Student: The target is excinuclease ABC subunit B from Paracoccaceae, possibly just one domain: MRALVALAFVTAGFGPTTDAHAWEFSTEPICTVTDAGSQTALKLTYDGTIYTLHLTHPDGWASADIFAIRFAPNGPFIQTTRHQINGTTLSVADTGFGNVLTGLQINQTAQAMLGETIRDITLEGAFKPVEKFKSCKPHVALS

The starting minibinder is: SRLREALRDPVVRQLLEVYRDHIIIGLSEEDILRVIEKLPDEMFEEALEQVVRQAMEEAGISEEEATRAKRILREILRAQ

A model of the two together, with the target as the first chain:
């Protein structure tokens, strides 16, 4: 009888962080933030030049021309045509991610949208890992 | 180009600057145009209203100026 008396975990909706991952920051092998606290898993990477956002959901993504993220309550509403889909993972890469990173830090939810597909992500706990990510200098031999 | 002609309007330039800074991933002018050309009508109007609201707050654009600039952007970006 393992402590499946995880009844204690039912502490009124504040126990949703019992997943294996919450918002975490890492520098190996490159600057990385991950969150698996939502059904849509989020990963941010920065290799010193390129920022990449990865969103993985077991049901995957529809195909559409515009990928968008609505950050709530403080915005912004972000859009791009530069997304790619590989398996169940949607990714977007660019040399500048300031609006995305700010959106993650000042909001409670992100709604990722591609065509009719809408995926919600809870942002509680994102502020500090994203702050570390913004100041991260990736591991390179030349630094 | 049609965008270059529209950019003669200083309010249109302000709206596109706000759009670039707050709304789009891919910060080149080409990326901005590509997104705007492909947006479904509902998302375009939502983005346009967000941009206008932000520009009025940040740059002091009047409601009349915003209305004119929105019309210009609709004509240029949705005429096709």
């Amino acid at each position: 009888m393992r402590a499946l008396v995880a009844l204690a975990f039912v502490t009124a909706g504040f126990g949703p962080t019992t997943d294996a991952h919450a918002w975490e920051f890492s520098t190996e092998p490159i600057c990385t933030v991950t969150d698996a606290g939502s059904q849509t898993a989020l990963k941010l990477t920065y290799d010193g030049t390129i920022y990449t956002l990865h969103l993985t959901h077991p049901d995957g993504w529809a195909s559409a021309d515009i990928f968008a993220i609505r950050f709530a309550p403080n915005g912004p509403f972000i859009q791009t045509t530069r997304h790619q889909i590989n398996g169940t993972t949607l990714s977007v890469a660019d040399t500048g991610f300031g609006n995305v990173l700010t959106g993650l830090q000042i909001n409670q939810t992100a709604q990722a949208m591609l065509g009719e597909t809408i995926r919600d992500i809870t942002l509680e706990g994102a502020f500090k890992p994203v702050e570390k990510f913004k100041s991260c200098k990736p591991h390179v031999a030349l630094s | 180009s049609r965008l270059r002609e529209a950019l003669r309007d200083p309010v249109v330039r302000q709206l596109l600057e706000v759009y670039r800074d707050h709304i789009i991933i891919g910060l080149s002018e080409e990326d901005i145009l590509r997104v705007i050309e492909k947006l479904p009508d509902e998302m375009f109007e939502e983005a346009l209203e967000q941009v206008v609201r932000q520009a009025m707050e940040e740059a002091g654009i009047s409601e009349e100026e915003a209305t004119r600039a929105k019309r210009i952007l609709r004509e240029i970006l949705r005429a096709q």

Tutor: All structures and binding effects here are computed predictions, not experimental findings.

Student: What does Met43Ile do to the binder?

Tutor: It is predicted to diminish binding. Met43, in the binder's fourth helix, rests against target Phe77, and the mutant has no reliable docking arrangement. Shorter, branched isoleucine may fit that ring less well than flexible methionine.

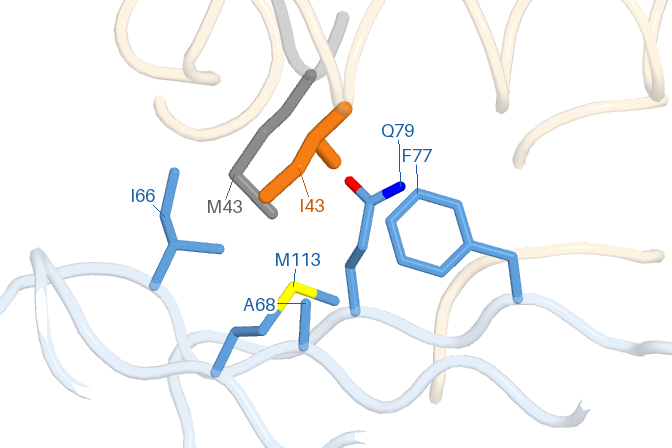
Met43Ile near target Phe77 and Met113, with the old side chain gray, the new one orange and target residues blue. Each close-up shows one of several predicted models, with close polar atoms joined by dashes; the text goes by what most predictions agree on, which may be fewer bonds.

Student: What about His22Arg/Ile25Val?

Tutor: This mutant is predicted to bind worse, and its placement is uncertain. Binder His22 only grazes the target, but loop residue Ile25 nestles among target Ile78, Val92, Phe97 and Val100. Valine may underfill that hydrophobic patch, though either mutation could be responsible.

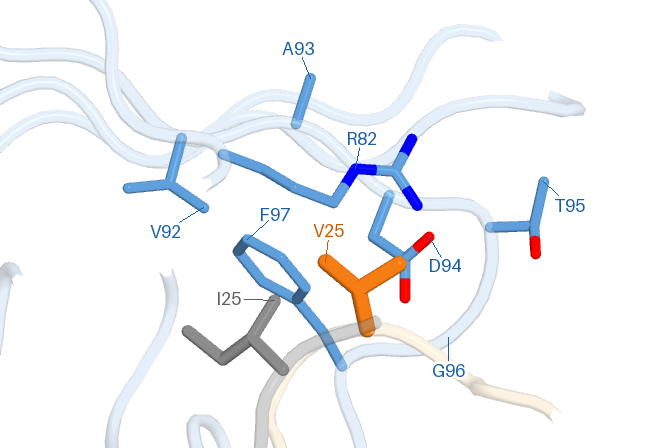
Ile25Val, overlaid on the earlier pose, near target Val92, Asp94 and Phe97.

Student: And Tyr19His?

Tutor: It is predicted to diminish binding, leaving no dependable pose. Tyr19, in the binder's second helix, hydrogen-bonds to target Gln79, which the shorter histidine may not reach.

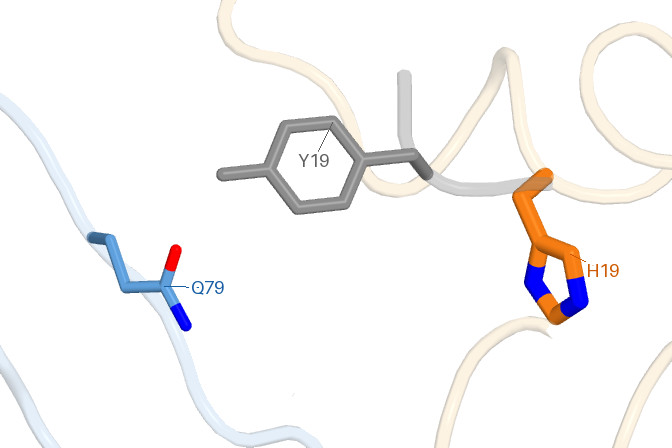
Tyr19His, overlaid on the earlier pose, beside target Gln79.

Student: How does Gly26Pro/Glu46Asp fare?

Tutor: It is predicted to bind worse, with no clear placement. The binder's Gly26 backbone hydrogen-bonds to target Asp94, while its Glu46 forms a salt bridge with target Arg70 and touches Phe77. Proline restricts the backbone and aspartate shortens the side chain, so either could hurt.

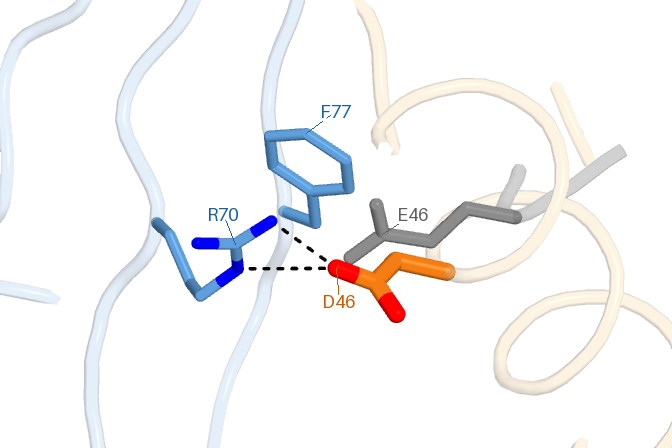
Glu46Asp beside target Arg70 and Phe77.

Student: Ile23Trp/Glu46Val?

Tutor: The pair is predicted to diminish binding, and the docking is unresolved. Binder Ile23 lies against target Gln79, their backbones hydrogen-bonded. Tryptophan might crowd that pairing, or valine might fall short of target Arg70 and Phe77.

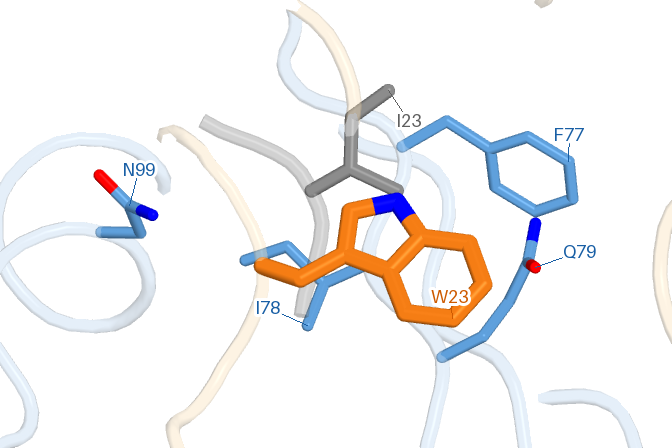
Ile23Trp near target Phe77, Ile78 and Gln79.

Student: What happens with Glu46Arg?

Tutor: It is predicted to bind worse, again without a trustworthy pose. A positive charge replaces the salt-bridge partner of target Arg70, so repulsion is a plausible cause.

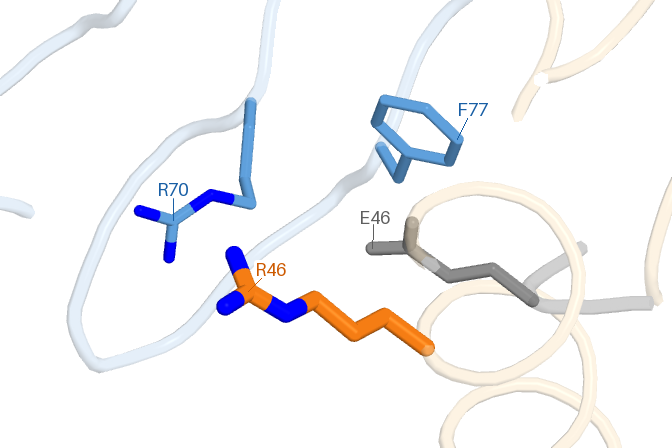
Glu46Arg beside target Arg70 and Phe77.

Student: And Ile23Leu?

Tutor: It is predicted to boost binding greatly, and becomes the current lead. Leucine keeps the backbone bond to target Gln79, but its side chain now meets target Phe77. Binder His22 gains a backbone hydrogen bond to target Asn99, while binder Lys38 loses its contacts. Moving the branch away from the backbone may help the loop settle along the target's strand.

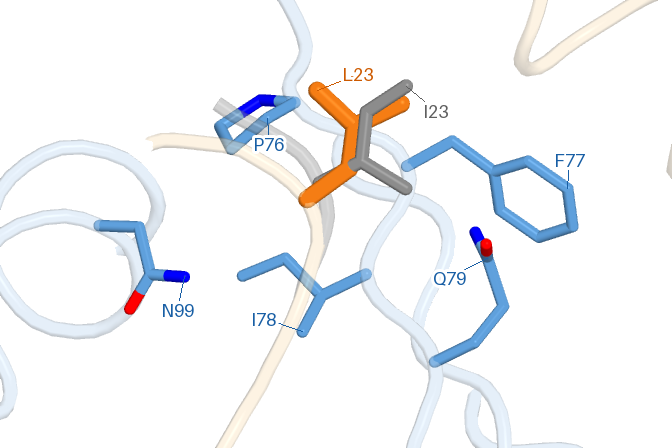
Ile23Leu near target Phe77, Gln79 and Asn99.

Student: What does Ile24Phe do to that lead?

Tutor: It is predicted to diminish binding sharply. Binder Ile24 touches target Gln79 and makes a backbone hydrogen bond to Asn99. Phenylalanine loses that bond and reaches target Ile78, Thr80, Val92 and Val100, while binder Ile25 loses its packing against Thr80. The ring may be competing for its neighbor's space.

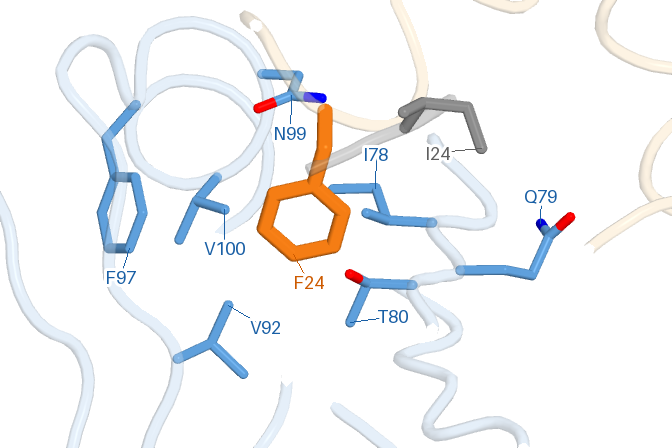
Ile24Phe among target Ile78, Thr80, Val92 and Val100.

Student: His22Leu/Ile25Lys?

Tutor: This mutant is predicted to bind far worse and cannot be placed reliably. Putting charged lysine in Ile25's hydrophobic patch looks costly, but replacing His22, whose backbone bonds to target Asn99, may contribute.

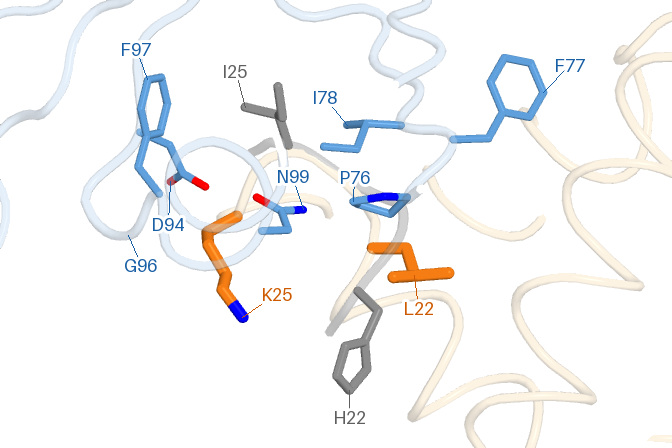
His22Leu/Ile25Lys, overlaid on the earlier pose, near target Ile78, Phe97 and Asn99.

Student: What about Ile25Thr?

Tutor: It is predicted to diminish binding. Threonine leaves the hydrophobic patch and only brushes target Arg82 and Asp94. The loop shifts, with binder His22 taking over Leu23's backbone bond to target Gln79. A sizeable nonpolar side chain at 25 seems to anchor the loop.

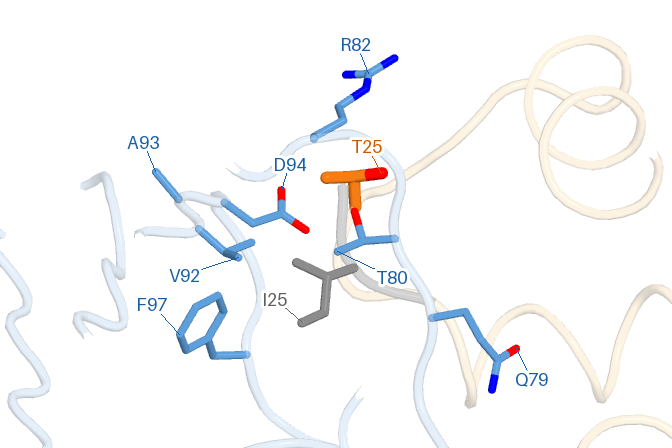
Ile25Thr near target Arg82, Val92, Asp94 and Phe97.

Student: And Leu23Gly/Gln50Glu?

Tutor: It is predicted to bind much worse, with no convincing pose. Glycine removes the side chain that meets target Phe77. Binder Gln50 lies against target Pro76 and Phe77 and hydrogen-bonds to the latter's backbone, and glutamate lacks its amide donor. Either loss could matter.

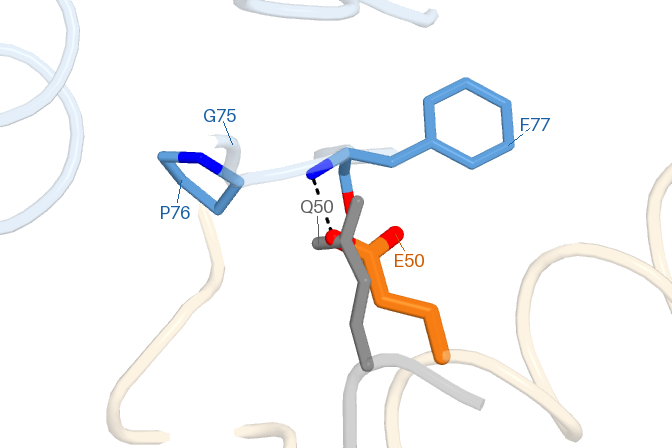
Gln50Glu beside target Gly75, Pro76 and Phe77.

Student: How does Gly26Leu fare?

Tutor: It is predicted to diminish binding substantially. The lead's Gly26 makes backbone hydrogen bonds to target Arg82 and Asp94, whereas leucine merely skims Asp94. Glycine's small size and flexibility probably permit that close approach.

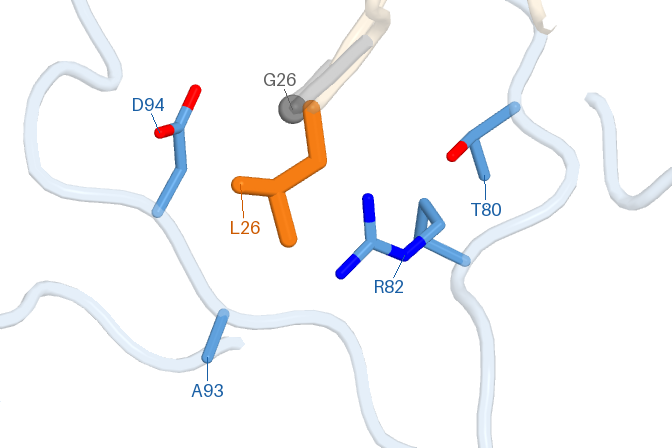
Gly26Leu near target Thr80, Arg82 and Asp94.

Student: Ile25Leu/Asp31Glu?

Tutor: The pair is predicted to boost binding, making it the current lead. Leu25 keeps the backbone bonds to target Gln79 and Thr80 and stays in the hydrophobic patch, now touching Phe97. In the binder's third helix, Asp31 had no lasting contact, but the longer Glu31 forms a salt bridge with target Arg82. Either or both could supply the gain.

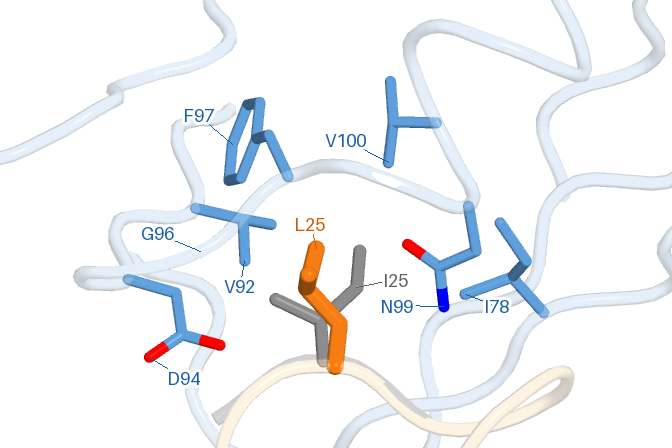
Ile25Leu among target Ile78, Val92, Phe97 and Val100.

Student: What does Val18Ile do?

Tutor: It is predicted to leave binding about the same, so the lead stays. Neither side chain at this second-helix position consistently touches the target.

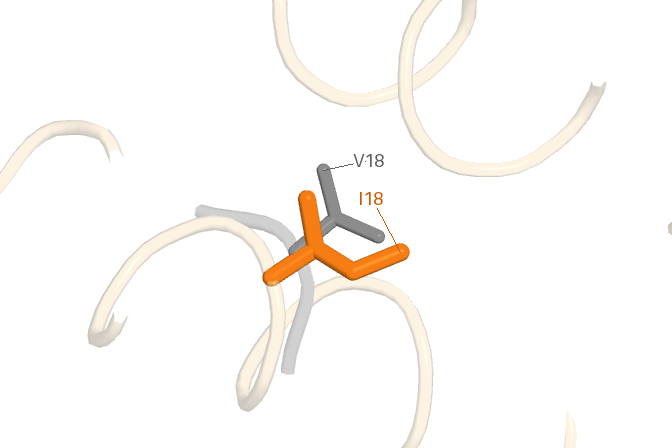
Val18Ile, with no target residue close enough to draw.

Student: And Leu23Tyr/Glu31Asp?

Tutor: This mutant is predicted to bind worse. Tyrosine keeps the backbone bond to target Gln79 but moves from Phe77 to Pro76, which binder Gln50 no longer touches. Asp31 now also forms the salt bridge with target Arg82, so a lost bridge is not the explanation, and neither mutation can be singled out.

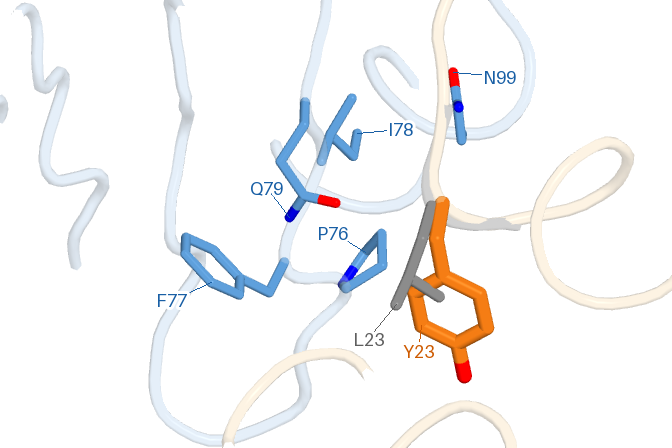
Leu23Tyr near target Pro76, Phe77 and Gln79.

Student: What about Glu46Leu?

Tutor: Binding is predicted to be essentially unchanged, and Glu46 stays. Leucine gives up the salt bridge but still lies against target Arg70 and Phe77. This suggests that good packing can stand in for the negative charge.

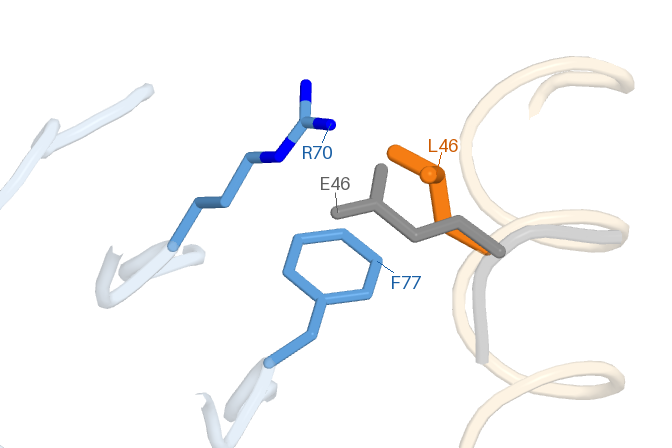
Glu46Leu beside target Arg70 and Phe77.

Student: Leu27Gln?

Tutor: It is predicted to diminish binding. In the binder's loop, Leu27 leans on target Thr80 and Arg82, whereas glutamine hydrogen-bonds to target Asp94 and Thr95. Those bonds, which compete with water, apparently do not repay the lost packing.

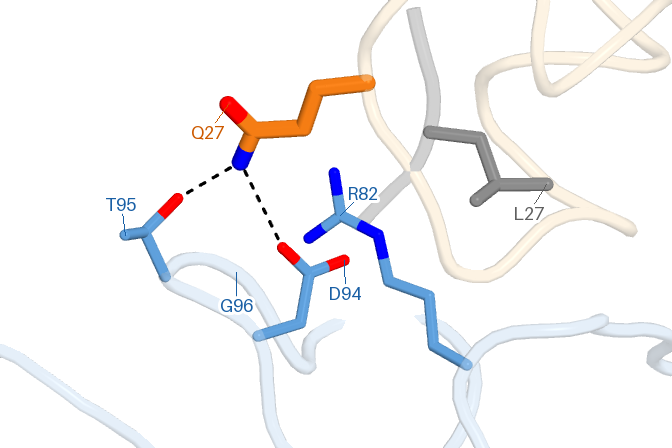
Leu27Gln near target Arg82, Asp94 and Thr95, with the old binder overlaid on the new pose.

Student: How does Leu23Phe/Met56Gln fare?

Tutor: It is predicted to bind better and becomes the current lead. Phenylalanine keeps the backbone bond to target Gln79 and trades Phe77 for Pro76, a good partner for aromatic rings. Binder position 56 has no persistent contact before or after. That hints at Phe23, but it was not tried alone, and the tyrosine mutant reached Pro76 too, so the contacts do not fully explain the gain.

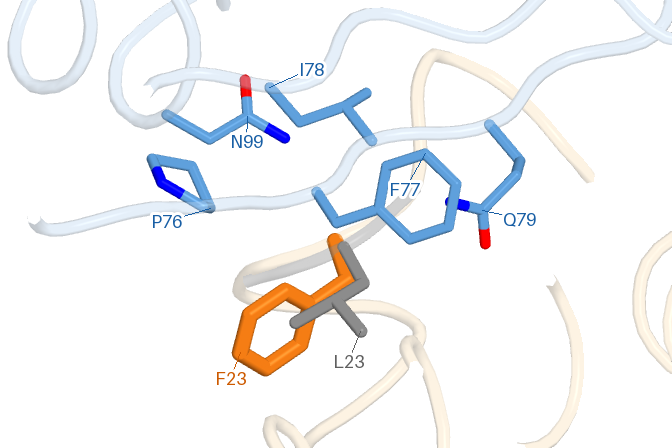
Leu23Phe near target Pro76, Phe77 and Gln79.

Student: And Leu39Phe/Ala47Gly?

Tutor: The pair is predicted to diminish binding severely, leaving the placement uncertain. Binder Leu39 sits against target Ile66 and Gln79, while binder Ala47 only grazes Phe77 and Gln79. Phenylalanine may be too bulky, or glycine may loosen the fourth helix.

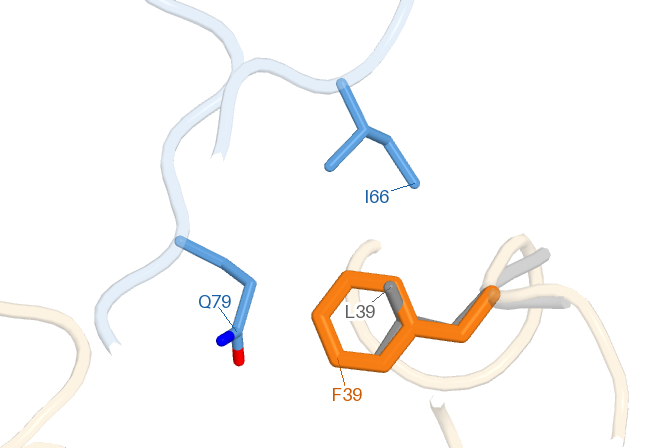
Leu39Phe, overlaid on the earlier pose, beside target Ile66 and Gln79.

Student: Which design is best overall?

Tutor: The one carrying Ile23Phe/Ile25Leu/Asp31Glu/Met56Gln, which has a confidently modelled interface and is predicted to bind far better than the start: SRLREALRDPVVRQLLEVYRDHFILGLSEEEILRVIEKLPDEMFEEALEQVVRQAQEEAGISEEEATRAKRILREILRAQ

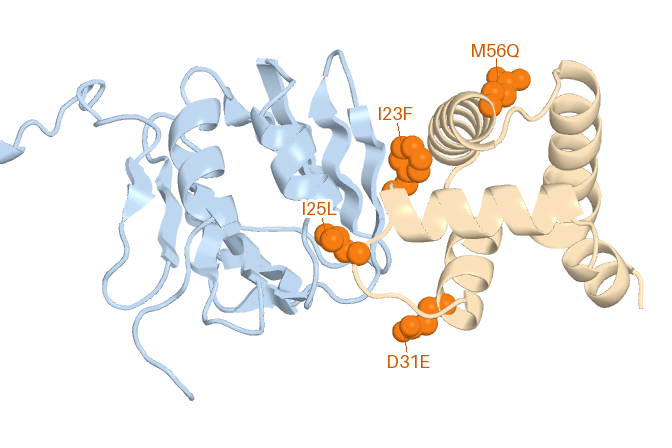
The final complex, with the target pale blue, the binder pale orange and side chains that differ from the start as orange spheres.

Student: So what does this target want from a binder?

Tutor: The predictions favor a loop whose backbone pairs with the target's strand at Gln79 and Thr80. In that loop they favor leucine or phenylalanine at 23 beside target Pro76 and Phe77, isoleucine at 24, and leucine or isoleucine at 25 in the patch around target Ile78, Val92 and Val100. Glycine suits 26, and leucine suits 27.

Around the loop, they favor the binder's Tyr19 toward target Gln79, Glu31 toward Arg82, Leu39 against Ile66, and Met43 and Gln50 against Phe77. Binder position 46 accepts glutamate or leucine. They disfavor a positive charge there, an aromatic ring at 24, polar side chains at 25 or 27, and bulk at 26.